The binder covers a patch of strands and adjoining loops on a cupin type-2 domain-containing protein from Clostridia. It is a nanobody, numbered sequentially along its chain. All the complexes here are computer models, and the binding outcomes are predictions drawn from them, not measurements.

Target: MSGIRIDCRESSPVGLDGGNREVRVILDVESHPEAAVSLGRYQFKPLVTGPRHRHEVETEVYYCLEGSGTVVVGETVHHMTPGVTVCIPPKNDHQTTSGEAGFVFLAFFSPPIKF

Starting nanobody: QVQLQESGGGLVQAGGSLTLSCAVSGLTSSDFAMGWFRQAPGKEREFVAAIIWDIGATYYTDSVKGRFTISRDNAKNTVFLQMNSLKPEDTAVYYCAAQRLKGGTFILTAGGDYYWGQGTQVTVSS

Folding the sequences together gives this model.
Amino acid sequence: MSGIRIDCRESSPVGLDGGNREVRVILDVESHPEAAVSLGRYQFKPLVTGPRHRHEVETEVYYCLEGSGTVVVGETVHHMTPGVTVCIPPKNDHQTTSGEAGFVFLAFFSPPIKF
Amino acid sequence: QVQLQESGGGLVQAGGSLTLSCAVSGLTSSDFAMGWFRQAPGKEREFVAAIIWDIGATYYTDSVKGRFTISRDNAKNTVFLQMNSLKPEDTAVYYCAAQRLKGGTFILTAGGDYYWGQGTQVTVSS
């Protein structure tokens, strides 16, 4: 096995919330079912709030690439700027909001999901 | 020291609008969140809205989404709450609040380590 090279710039973004958010899938259960993780690149327009939700079994990890934003986990708000990581354990309600500069981040899941 | 002064409260008919203002002094960095809370008679102080000062990200309790807008003016060190489509159940004392981000985090609910204003009464008549 020589590894798998993926350039998400070659994948089509999936628009969410009428185009206010988008995701580029890097790894998921459909594209690479043998991988132990899923990975997506999210991009939010400025001052956009995503849906409140939770994952019953998956750990979700955010890593900020560009801009800024927050993720609320339960009652705690985590401010994110480039390089900041937030780990969201299973069964925790969370919701993501972008700042005025927009927000680009990676989202990792283990066990893997389908985006 | 951090001081918060609310203004703009008053009596308004249902369906009407009000703008609350909060003048902020004593904060020396942009590493804080501002918020509005309210307390109706016999009830606990509840979260209404918050804004992260430096990035402008906002939060609202469900009952005010689409009706209330929190904003800030960096030049005047002032936070605002625009309240539209007011209902009698919005009647409360409204408090401006500030919380320093600790390690990049803050607590959204009233249990967080907030500085509090003295409050301004909003009364919505039917």

The nanobody's CDR3 runs along target residues Glu75 to His79, making backbone hydrogen bonds, while CDR2 lies over the target's Thr70 and Thr97. Each design mutates the template, the best nanobody so far.

## Design 1

Binder Ile55 packs against target Ser68, Gly69, His79 and Gly99 and bonds to the Glu100 backbone. Binder Ala57 touches target Thr97, and binder Ile107 touches target Thr76. Does I55H/A57T/I107Q damage the interface?

Result: Yes, predicted binding suffers badly, and no reliable pose emerges. Three nonpolar side chains turn polar together, so none can be singled out.

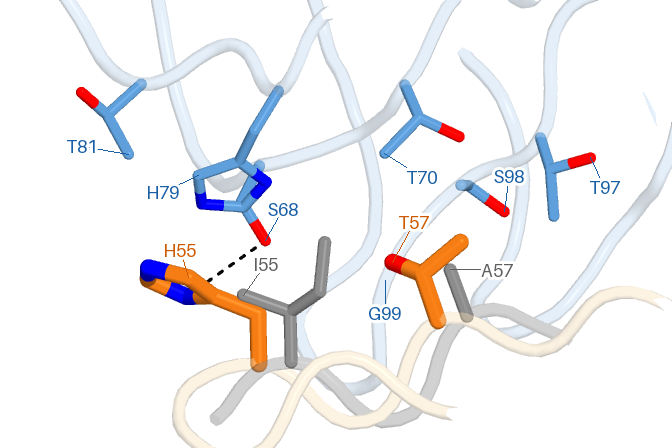
I55H and A57T near target Ser68, Thr70, His79 and Thr97, with old side chains gray, new ones orange and target residues blue. The close-ups each come from a single predicted structure, whose polar contacts are dashed; only those that persist from model to model count as bonds in the text.

## Design 2

Binder Ala57 and Ile107 again rest on target Thr97 and Thr76, while binder Gly111 has no steady contact. Is A57V/I107T/G111R likely to make the binder stickier?

Result: Yes, it is predicted to be stickier, and this becomes the template. Val57 keeps the target Thr97 contact, Thr107 grazes target Glu75, and Arg111 forms a salt bridge with that glutamate, which loses its hydrogen bond to binder Thr109. Charge pairing and fuller packing may both contribute.

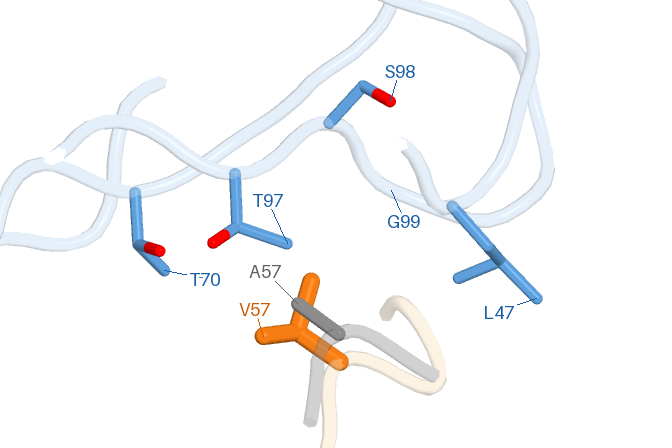
A57V beside target Leu47, Thr70 and Thr97.

## Design 3

Binder Tyr59 hydrogen-bonds to target Thr70 and packs against Val72 and Val77. Binder Gly104 and Leu108 make backbone bonds to target His79 and Glu75, respectively. Does the model bind better with Y59F/G104P/L108Y?

Result: No, much worse. Phe59 still packs but has no hydroxyl to bond with, and Pro104 keeps its backbone bond. Tyr108 loses its own, and the binder's Arg111 salt bridge disappears. These polar losses may add up.

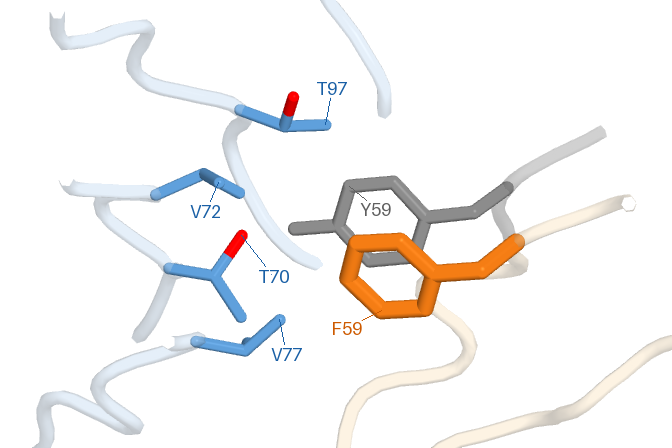
Y59F among target Thr70, Val72, Val77 and Thr97.

## Design 4

Binder Ile55 lies against target Gly69, His79 and Gly99, and binder Thr109 against target Glu75. Which way does predicted binding move with I55K/T109S?

Result: Sharply downward, with no dependable pose. A charge may be poorly accommodated where isoleucine packs, though the serine could also matter.

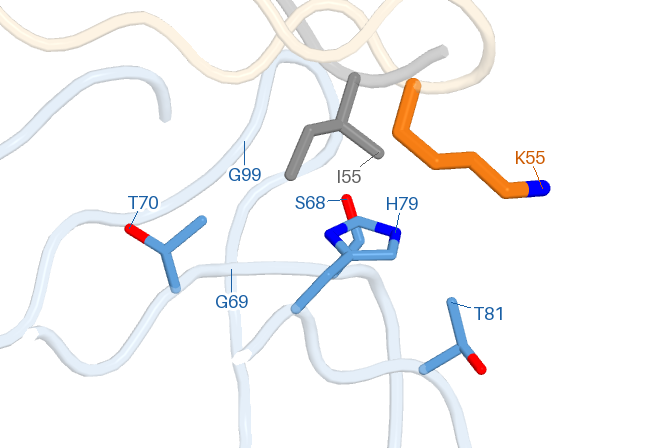
I55K near target Ser68, Gly69, His79 and Gly99.

## Design 5

Binder Leu101 packs against target His79, and binder Gly103 has no lasting contact. If L101M/G103N were the only difference from the template, would binding stay the same?

Result: No, predicted binding rises greatly, and this is the new template. Met101 still meets target His79, while Asn103 finds no steady partner. Binder Asp54 now packs against and hydrogen-bonds to that histidine, although binder Leu108 loses its backbone bond. Flexible methionine may let the loops settle around the ring, but neither mutation is tested alone.

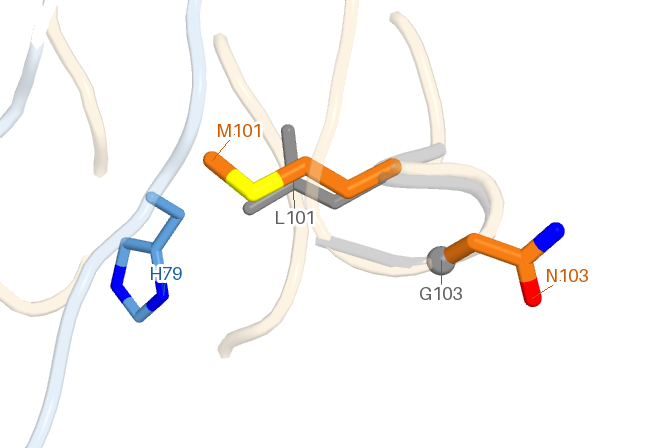
L101M and G103N with target His79.

## Design 6

Binder Val57 now packs against target Thr70 and Thr97. Is V57A favourable or unfavourable for binding?

Result: Strongly unfavourable, by prediction. Alanine only brushes target Leu47, Thr97 and Ser98, and binder Asp54 lets go of target His79. This single mutation suggests that valine's two extra methyl groups fill space that helps seat CDR2.

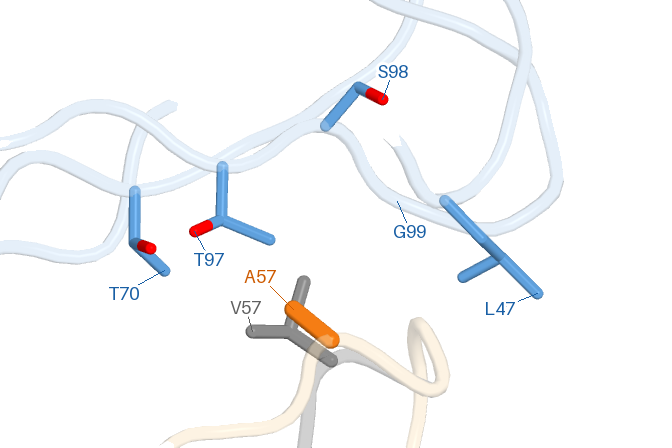
V57A beside target Leu47, Thr70, Thr97 and Ser98.

## Design 7

Binder Ile52 grazes target Thr70, Val77 and His79. Binder Gly104 bonds to the target's His79 backbone, and binder Phe106 both bonds to and packs against target Val77. Would I52V/G104Y/F106N harm the interface?

Result: Yes, predicted binding suffers severely, and the model finds no convincing pose. Crowding at 104 and lost aromatic packing at 106 are both plausible causes.

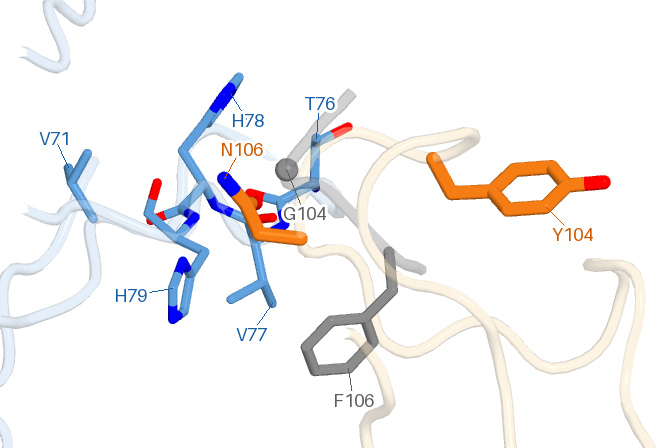
F106N and G104Y, laid onto the template's pose, along target Thr76 to His79.

## Design 8

Binder Gly56 lightly touches target Leu47 and Glu100, and binder Gly104 pairs with the target's His79 backbone. Is G56K/G104D likely to give a stickier binder?

Result: No, it is predicted to be far less sticky, with no trustworthy pose. Glycine allows tight turns and close approaches, which either replacement might disturb.

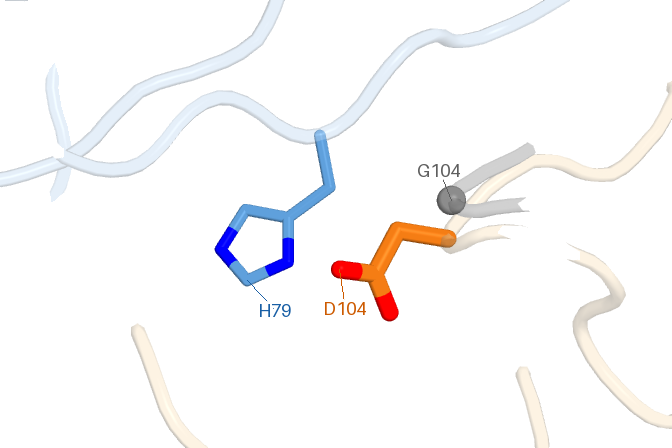
G104D next to target His79.

## Design 9

Binder Asp54 hydrogen-bonds to target His79, and binder Val57 sits on target Thr70 and Thr97. Is modelled binding better with D54T/V57A?

Result: No, far worse. Thr54 makes no such bond, and both new residues only skim the target. Since V57A alone already costs heavily, the threonine's share is unclear.

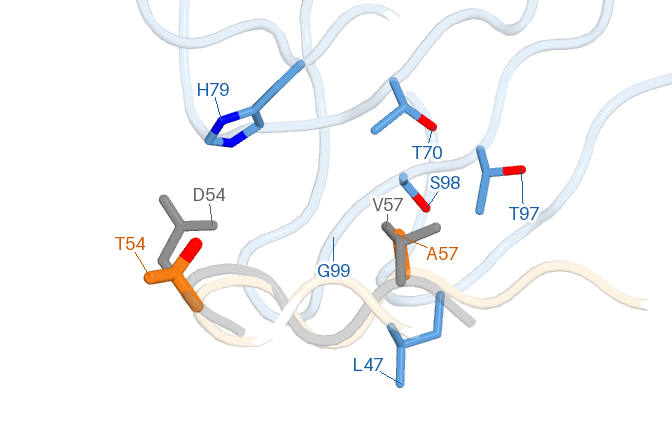
V57A and D54T near target Thr70, His79 and Thr97.

## Design 10

Binder Gly56 sits at the edge of target Leu47 and Glu100, while binder Leu108 packs against target Val77. Where does predicted binding go with G56V/L108Y?

Result: Steeply downward, without a settled pose. Both mutations add bulk, and each position has changed in an earlier losing design, so either may be responsible.

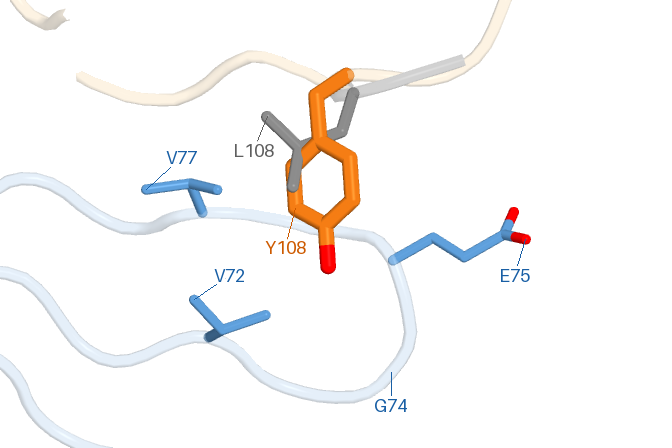
L108Y near target Val72, Glu75 and Val77.

## Design 11

Binder Phe106 meets target Val77 through both packing and a backbone bond. With F106E as the only change, would binding remain the same?

Result: No, it is predicted to fall a long way. Glu106 keeps both contacts, but binder Asp54 loses target His79 and binder Thr105 loses target Thr76. A carboxylate probably suits the nonpolar valine poorly, and the missing ring may unsettle its neighbours.

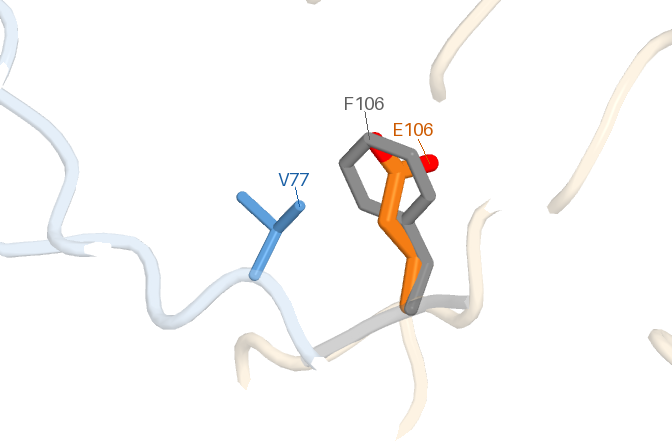
F106E against target Val77.

## Design 12

Binder Ile52 makes only glancing contacts, binder Asp54 bonds to target His79, and binder Thr105 packs against target Thr76 and His78. Is I52L/D54E/T105H favourable or unfavourable?

Result: Very unfavourable in the prediction. Leu52 packs against target His79 and His105 keeps threonine's partners, but Glu54 loses the hydrogen bond. Its extra carbon may misplace the carboxylate, although the other mutations could contribute.

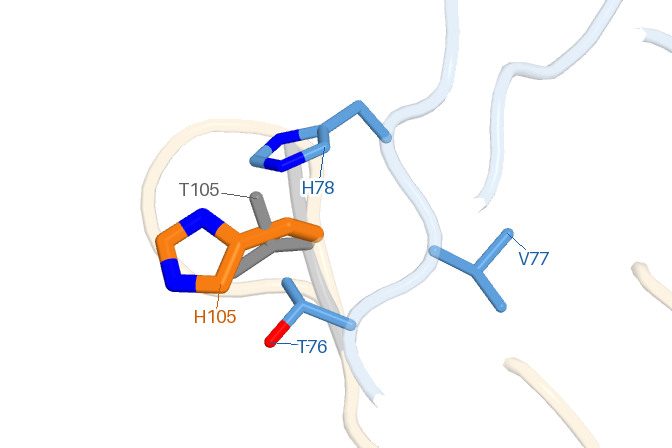
T105H beside target Thr76, Val77 and His78.

## Design 13

Binder Asp31, in CDR1, has no steady contact with the target. Does D31I damage the interface?

Result: No, predicted binding improves, and this becomes the template. Ile31 packs against target His79, so the gain probably comes from replacing a charged side chain with a nonpolar one that helps cover the ring.

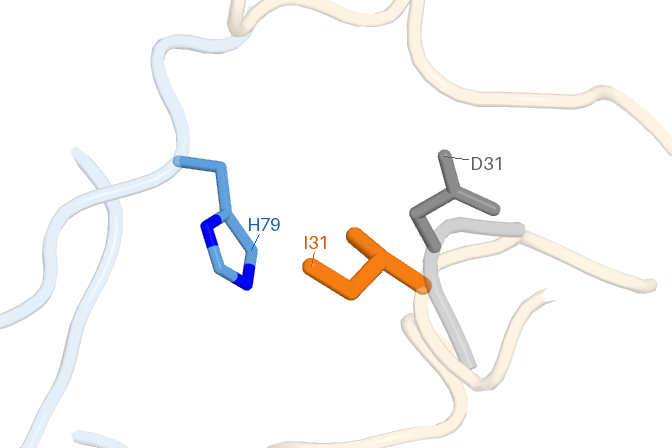
D31I with target His79.

## Design 14

Binder Ile52 brushes target Thr70 and His79, binder Gly56 brushes target Leu47 and Glu100, and binder Thr107 brushes target Glu75. Should I52K/G56Y/T107A make the binder stickier?

Result: No, predicted binding is much weaker, and the pose is unresolved. Light contact need not mean spare room for a charge or a ring, though the cause is not isolated.

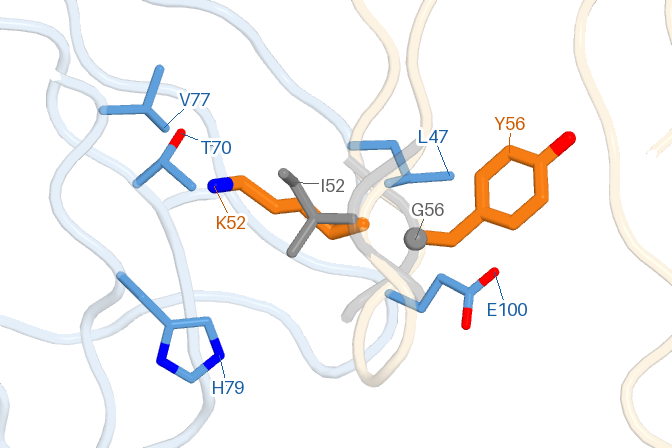
I52K and G56Y, laid onto the template's pose, near target Leu47, Thr70, His79 and Glu100.

## Design 15

Binder Val57 rests on target Thr70 and Thr97. Does the nanobody bind better with V57Y?

Result: No, it is predicted to bind far worse, with no credible pose. Alanine seems too small for this space, and tyrosine is probably too large.

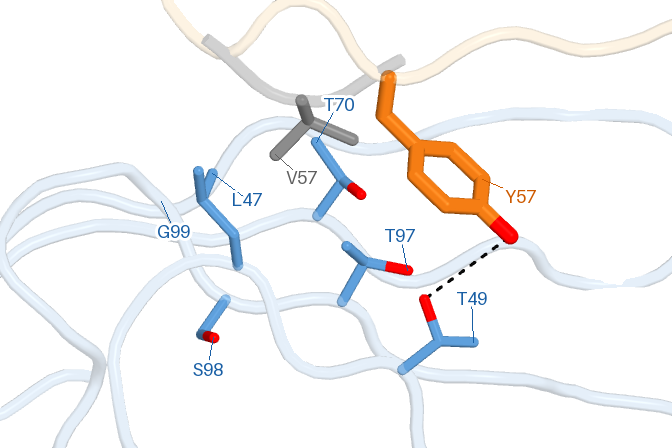
V57Y among target Leu47, Thr49, Thr70 and Thr97.

## Design 16

Binder Val57 again starts against the same two target threonines. In which direction does V57R move predicted binding?

Result: Far downward, and no reliable pose is found. Long, charged arginine likely fits badly in a spot suited to a compact, nonpolar side chain.

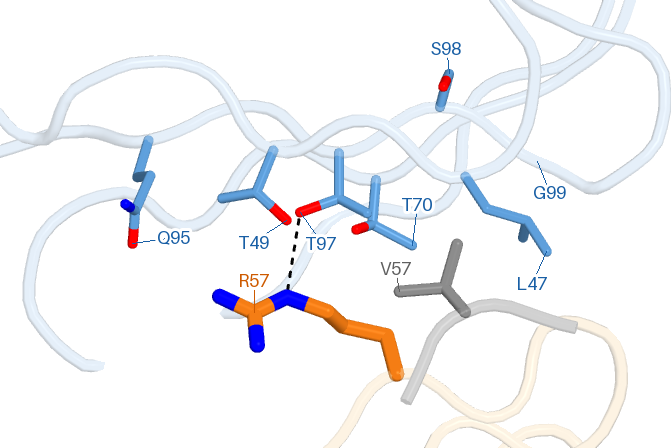
V57R among target Leu47, Thr70, Gln95 and Thr97.

## Design 17

Binder Ile31 and Phe106 now both pack against target His79, which binder Ile52 grazes. Would binding stay the same with I31Y/I52K/F106Y?

Result: No, predicted binding drops steeply, leaving no dependable pose. Added bulk and polarity may disrupt the cluster around the histidine, but the three mutations cannot be separated.

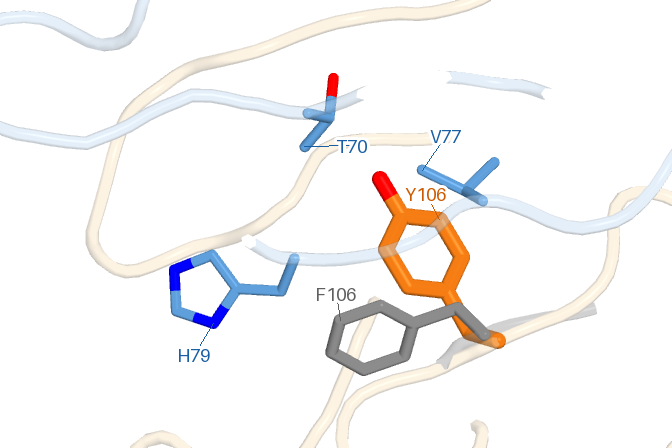
F106Y near target Thr70, Val77 and His79.

## What this target wants

The best nanobody is design 13, carrying D31I/A57V/L101M/G103N/I107T/G111R. It has a confidently modelled interface and is predicted to bind far better than the start.

Final nanobody: QVQLQESGGGLVQAGGSLTLSCAVSGLTSSIFAMGWFRQAPGKEREFVAAIIWDIGVTYYTDSVKGRFTISRDNAKNTVFLQMNSLKPEDTAVYYCAAQRMKNGTFTLTARGDYYWGQGTQVTVSS

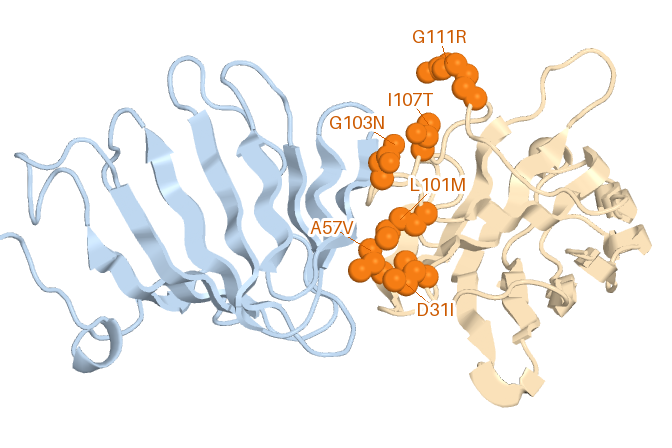
The whole final complex, with the target pale blue, the binder pale orange and side chains that differ from the start as orange spheres.

The predictions favor surrounding target His79 with nonpolar side chains, here binder Ile31, Met101 and Phe106, plus a hydrogen bond from binder Asp54. They favor compact valine at binder position 57, against target Thr70 and Thr97. Single mutations support the choices at 31, 57 and 106, while the rest depend on combined changes or modelled contacts.

The best model also keeps backbone bonds from binder Gly104 and Phe106 to target His79 and Val77. Binder Ile55 packs against target Ser68 and Gly69, binder Leu108 covers target Val77, and the binder's Tyr59 bonds to target Thr70. Salt bridges join binder Arg111 to target Glu75 and binder Arg72 to target Glu100.

The predictions argue against shrinking or greatly enlarging binder residue 57 and against an acid at 106. More tentatively, they discourage charged or polar replacements for Ile52 and Ile55 and any replacement of the binder's Gly56 or Gly104.